Student: How does a binder grip a mostly greasy, helical surface while also satisfying the charged and backbone groups it covers? Our target is a winged helix-turn-helix transcriptional regulator from Streptomyces, possibly just one domain of it.

The target sequence is MAVLVLGELGRNGTSRFGQLRQALAGVSEKMLTQTLRTLERDGLVSRTVYPEVPPHVEYELTALARRYGNR

The starting nanobody is QVQLVESGGGLVQAEGSLRLSCLVSGDISNVLVIGWYRQAPGKQREFVARILFGTYIDYADSVRGRFTISKDNSKKTLYLQMGSLQPEDTAVYYCRLLAFGEYWGQGTQVTVSS

The two are predicted to dock like this:
């Protein structure tokens, strides 16, 4: 799961949760949520909350993941 | 699947040294992170050291300069060389691997006596 999420972010760039879930067929919401939290804790994914009404959340690779993740 | 087996824990005096090993077995492709975590009694599990993408090394501030993470790819073994050990380093130490899934070892106890 983690490798697939990183790959998707590498291909498509900044993405919302729904975009990631749609791209990763067969992935439950719970599994994707947990994977994104794990990747954030490991410094591989950055999570940004935009304080709009309604608010939205975006995910992207960190500079570390881009530099060392090699494509 | 991936299996992780830690070894090398034990009782050591303060200011002593200990080397932990983690033997990795199974199908390993696209390893993103491999590293060490620890859990002291009554505390949450905390990050100790990790290798990201096989090359980038990161340490928790509490162990930087005292602990060294390394690996031997030919032996499929991850190491944690622990020096200048203090009683606060007493914990169960876990090997962790992140790839397609997240894998944890059983843990090895490290006890540092004053």
């Amino acid at each position: 799961m983690a490798v697939l999420v990183l790959g998707e972010l590498g291909r498509n760039g900044t993405s919302r949760f729904g975009q990631l879930r749609q791209a990763l067929a067969g992935v439950s919401e719970k599994m994707l949520t947990q994977t994104l939290r794990t990747l954030e804790r490991d410094g591989l994914v950055s999570r940004t909350v935009y304080p709009e009404v309604p608010p939205h959340v975006e995910y992207e690779l960190t500079a570390l993941a881009r530099r060392y993740g090699n494509r | 699947q991936v299996q992780l087996v830690e070894s090398g824990g034990g009782l050591v005096q303060a200011e002593g040294s200990l080397r932990l090993s983690c033997l990795v077995s199974g199908d390993i492709s696209n390893v993103l992170v491999i590293g060490w975590y620890r859990q002291a009694p009554g505390k949450q599990r905390e990050f100790v050291a990790r290798i990201l993408f096989g090359t980038y090394i990161d340490y928790a501030d509490s162990v930087r300069g005292r602990f060294t993470i390394s690996k031997d790819n030919s032996k499929k073994t991850l190491y944690l060389q622990m020096g200048s050990l203090q009683p606060e380093d007493t914990a169960v130490y876990y090997c962790r691997l992140l790839a397609f899934g997240e894998y944890w070892g059983q843990g090895t106890q490290v006890t540092v006596s004053s």

Tutor: It has to match both shape and polarity. All structures and binding changes here are computed predictions, not observations. Numbering runs sequentially along each chain, with no antibody scheme, and mutations are always in the binder.

Student: The first round is Y56R, in CDR2, where the tyrosine rests against target L64 and Y68.

Tutor: Predicted binding is stronger, so this becomes the working design. Arginine keeps both contacts and hydrogen bonds to Y68, probably because it combines a greasy stem with a polar tip. Binder R50 trades its salt bridge with target D42 for a hydrogen bond to that residue's backbone.

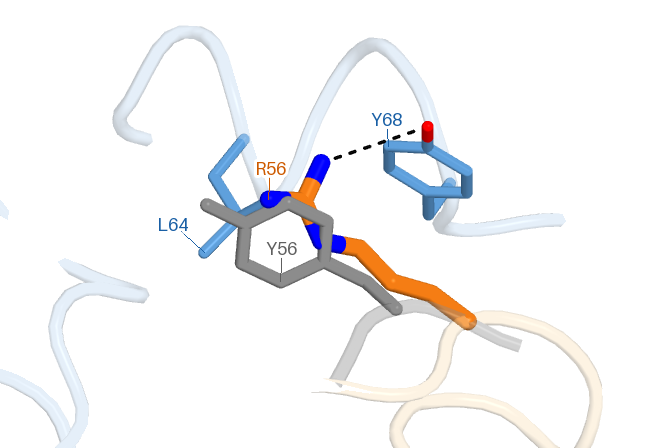
Y56R beside target L64 and Y68, with the old side chain gray, the new one orange and target residues blue. In every panel, a dashed line is a polar contact in that particular model; the text goes by what most predictions agree on, which may be fewer bonds.

Student: What about E102L in CDR3? The glutamate only grazes target T38 and R41.

Tutor: It falls far behind in the prediction, with no reliable binding pose. Losing a negative charge near R41 may matter, but such faint contacts don't explain so large a drop.

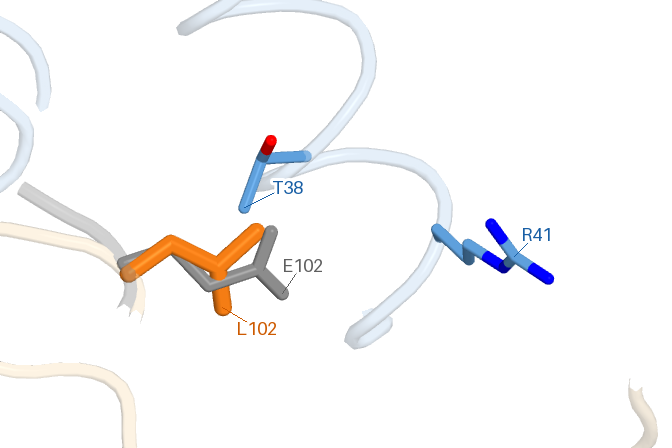
E102L with target T38 and R41.

Student: L32P comes with R96S. In CDR1, L32 lies against target A2, V3 and L6; in CDR3, R96 forms a salt bridge with target D42.

Tutor: The pair is a far poorer predicted binder, and its placement is uncertain. Proline could distort the loop, and serine gives up the charge pairing, but their effects can't be separated.

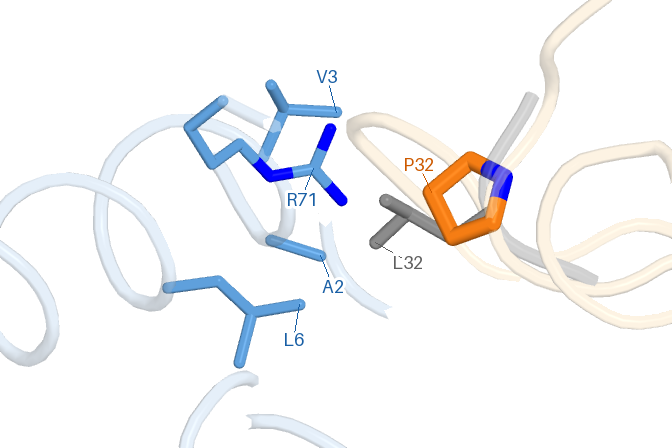
L32P, with the variant laid onto the earlier design's pose, near target A2, V3, L6 and R71.

Student: And V33I with F100Y? V33 in CDR1 now just brushes target D42 and L44. F100 in CDR3 touches target V3 and L4 and bonds backbone to backbone with M1.

Tutor: Together they outperform the working design in silico, and both are kept. I33 reaches D42, while Y100 retains the old contacts and adds a backbone hydrogen bond to target A2. Binder A99 also bonds to the backbone of target V3. CDR3 seems to pair more fully with the target's first residues, though neither mutation can take sole credit.

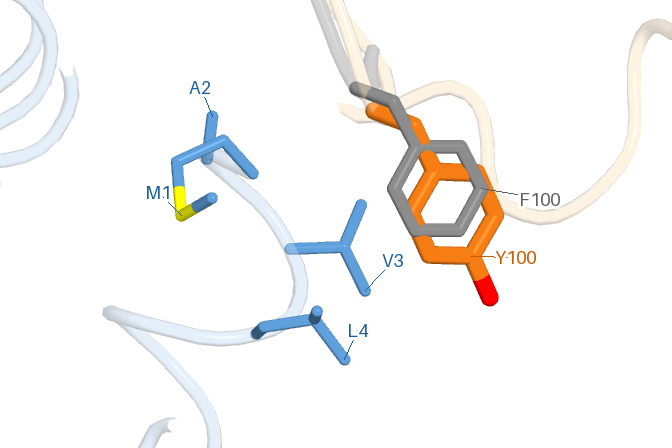
F100Y alongside target M1, A2, V3 and L4.

Student: How does R56W fare, given that the arginine lies along target L64 and Y68?

Tutor: Predicted binding is much weaker. Tryptophan leaves both for target R67. Binder L52 loses target L44, binder F53 loses target G69, and A99's backbone bond disappears. The bulky ring may shift the whole binder.

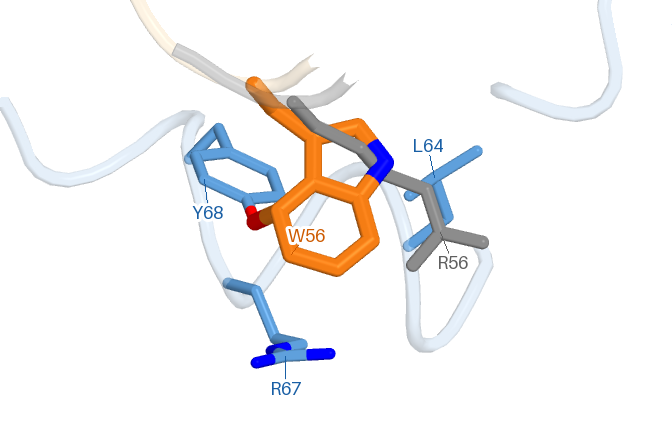
R56W with target L64, R67 and Y68.

Student: Then R56F, putting a smaller ring in place of that arginine against L64 and Y68?

Tutor: It is inferior by the score. Phenylalanine only skims target R67. Binder E102 gains a salt bridge with target R41, but binder R96 also comes close to that positive charge. The ring apparently can't reproduce arginine's fit.

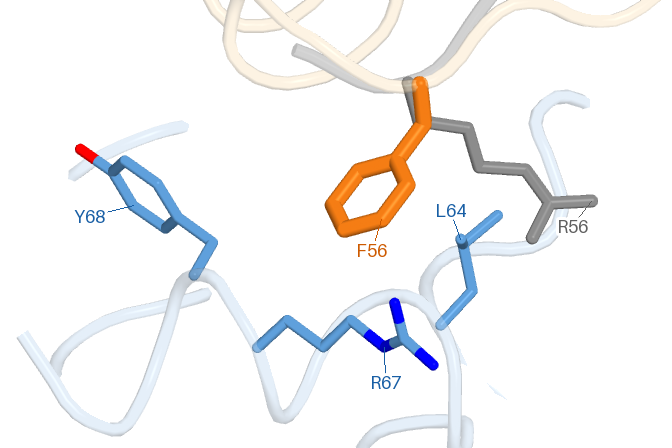
R56F near target L64, R67 and Y68.

Student: Next is A99S in CDR3. The alanine's backbone hydrogen bonds to that of target V3.

Tutor: This one comes out ahead in the prediction, and S99 joins the working design. The same bond remains and nothing new appears, so the contacts don't explain the gain.

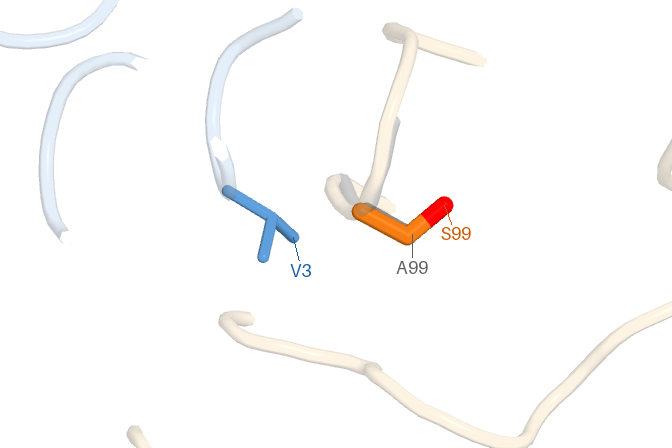
A99S beside target V3.

Student: What does R56L do to the arginine's contacts with target L64 and Y68?

Tutor: The variant underperforms in silico. Leucine hardly reaches L64, and its binder neighbours loosen: L52 leaves target L44, and F53 leaves target L6 and G69. Greasiness alone seems insufficient; arginine's length and polar end may both count.

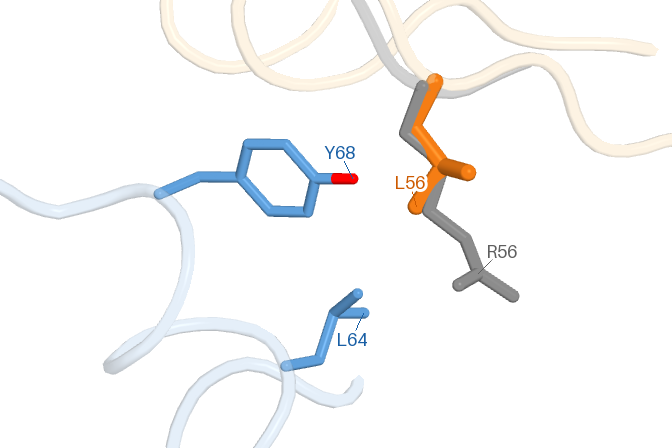
R56L with target L64 and Y68.

Student: Now R56Y with R96T, replacing the arginine on target L64 and Y68 and the one paired with target D42.

Tutor: That is a much poorer predicted binder. Y56 only brushes target L64 and R67, T96 has no lasting contact, and binder L52 and F53 loosen again. Tyrosine already trailed arginine at 56, and the lost salt bridge probably adds to the cost.

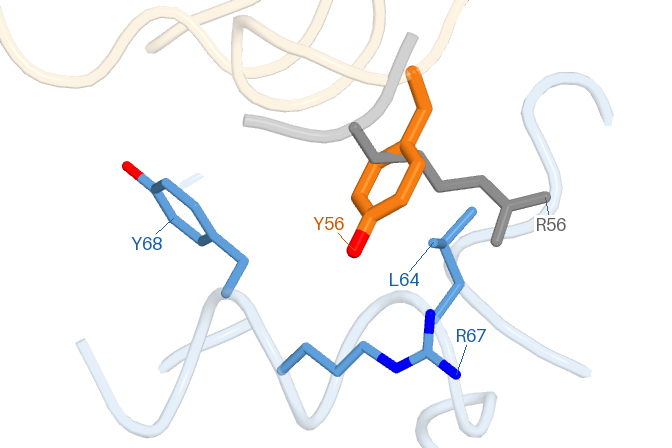
R56Y near target L64, R67 and Y68.

Student: What about R96N alone, changing just the partner of target D42?

Tutor: It lands far behind in the prediction. Asparagine merely grazes target R41. Binder Y37 hydrogen bonds to D42 and binder E102 pairs with R41, but hydrophobic contacts with target V3, L6 and L44 are lost. This isolates position 96 and suggests that a long, positive side chain anchors the binder at D42.

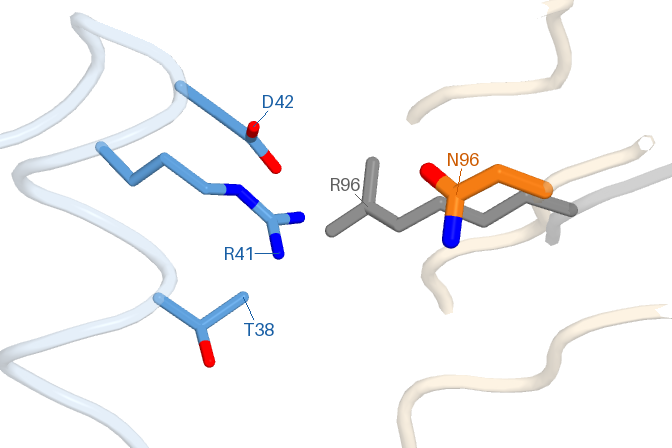
R96N with target T38, R41 and D42.

Student: L98F and Y100L come together in CDR3. L98 touches target A2; Y100 bonds to the backbone of target M1 and A2 and covers V3 and L4.

Tutor: The combination is far inferior by the score. F98 reaches target T38 and L39 as well as A2, but L100 scarcely meets M1, and binder S99 loses its backbone bond. Either mutation could be unseating the backbone pairing, which the extra hydrophobic contacts don't seem to replace.

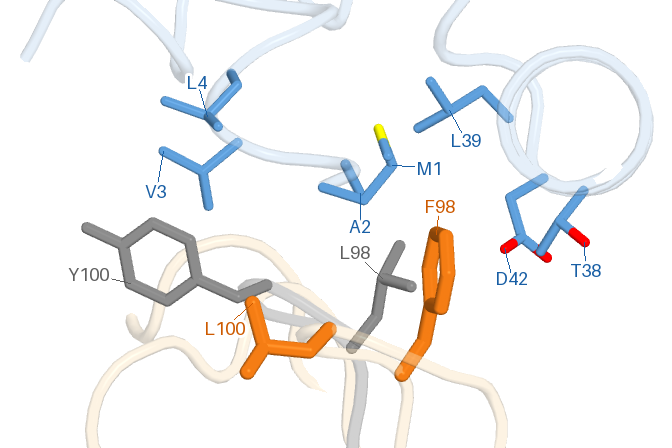
L98F and Y100L with target M1, A2, V3, L4, T38, L39 and D42.

Student: And G54Y with Y100M? G54 in CDR2 has no stable contact, while Y100 lies along target M1 to L4.

Tutor: Predicted binding is weaker. M100 preserves the tyrosine's contacts, Y54 finds no steady partner, and binder F53 loses target L6. Replacing glycine might strain CDR2, or methionine might fit less snugly than a ring; this round can't tell which.

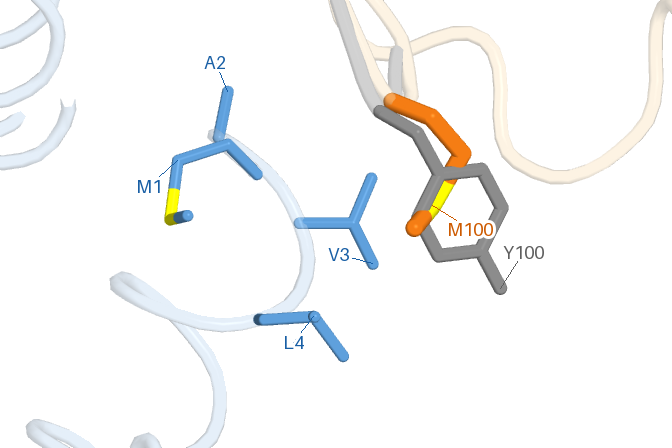
Y100M alongside target M1, A2, V3 and L4.

Student: R50G is in CDR2, where the arginine hydrogen bonds to the backbone of target D42.

Tutor: It underperforms badly in silico. Glycine makes no steady contact, and binder L52 and F53 slip from target L44 and L6. The arginine plausibly both supplies a bond and holds its loop in position.

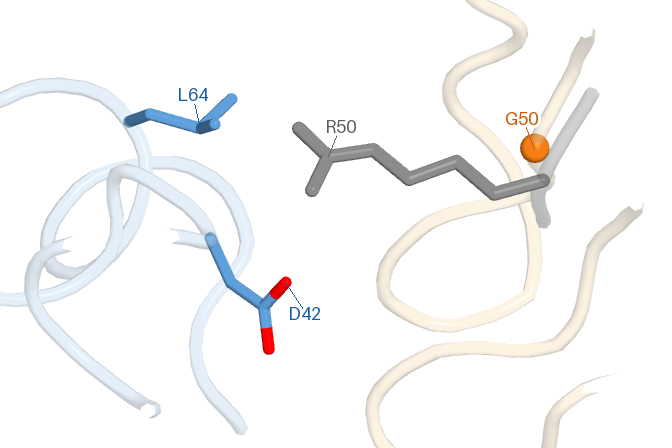
R50G with target D42 and L64.

Student: What of F53L with L98M? F53 sits among target L6, L44, A65, Y68 and G69, and L98 touches target A2.

Tutor: Predicted binding drops sharply. L53 keeps only Y68, while M98 retains A2 and adds target D42. Leucine probably can't fill the space the ring occupies, though methionine may share the blame.

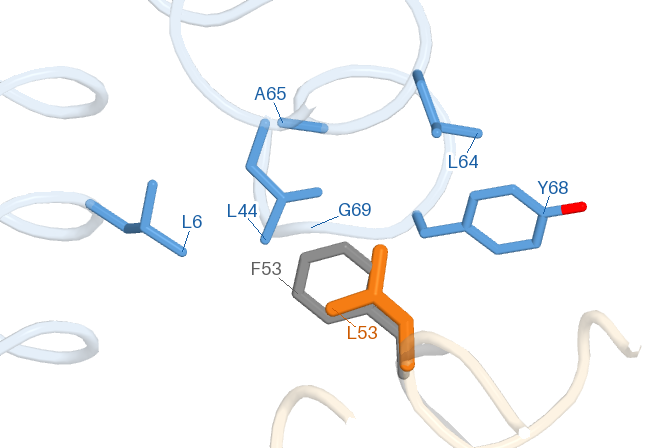
F53L among target L6, L44, L64, A65, Y68 and G69.

Student: How about Y100R, replacing the tyrosine that bonds to target M1 and A2 and rests on V3 and L4?

Tutor: It comes out behind in the prediction. Arginine makes only glancing contact with M1 and A2, and binder S99 loses its bond to V3. A charged side chain likely suits this greasy stretch poorly, unsettling the backbone pairing too.

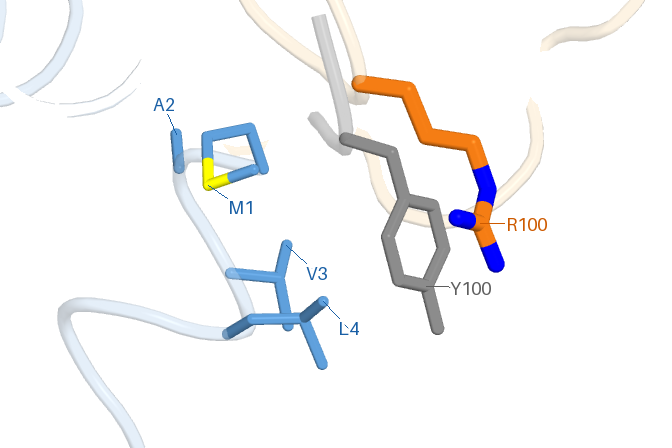
Y100R near target M1, A2, V3 and L4.

Student: And N30F in CDR1, where the asparagine touches target V3?

Tutor: It is a poorer predicted binder. Phenylalanine touches the same V3, so the contacts offer no clear cause; a large ring may simply be left exposed to water.

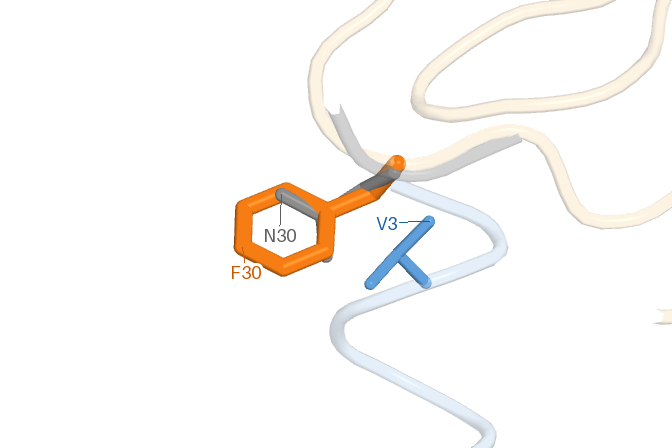
N30F beside target V3.

Student: Which design is best overall?

Tutor: The working design carrying V33I, Y56R, A99S and F100Y. It far outperforms the start in silico, with a confidently predicted interface.

Its sequence is QVQLVESGGGLVQAEGSLRLSCLVSGDISNVLIIGWYRQAPGKQREFVARILFGTRIDYADSVRGRFTISKDNSKKTLYLQMGSLQPEDTAVYYCRLLSYGEYWGQGTQVTVSS

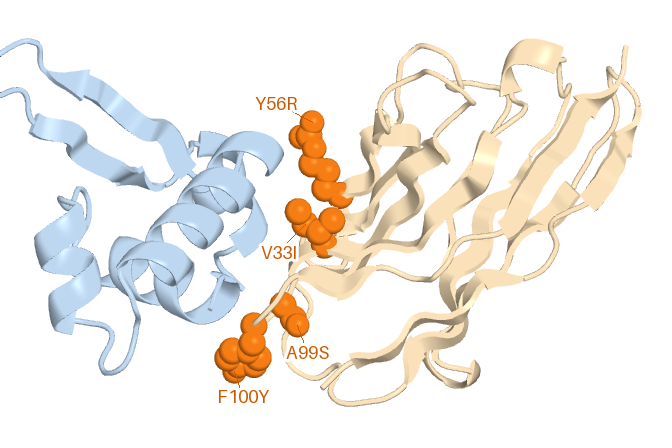
The final complex, with the target pale blue, the binder pale orange and side chains that differ from the start as orange spheres.

Student: So what does this target want from a binder?

Tutor: The predictions favor three features. At target D42, they favor binder R96 for a salt bridge and R50 for a hydrogen bond to the backbone, with I33 alongside.

On the hydrophobic patch around target L6, L44 and Y68, they favor the ring of binder F53, flanked by L52, although F53 is only changed as part of a pair. At the edge, by target L64 and Y68, binder position 56 does better with long, flexible arginine than with the aromatics or leucine tried.

Along target M1 to L4, they favor backbone pairing through binder S99 and Y100, with the tyrosine ring on V3 and L4, and binder L32 and L98 adding hydrophobic contact.

They argue against shortening binder R50 or R96, putting arginine at 100, or replacing N30 or E102 with the greasy residues tried. Even a position with little contact can be costly to change.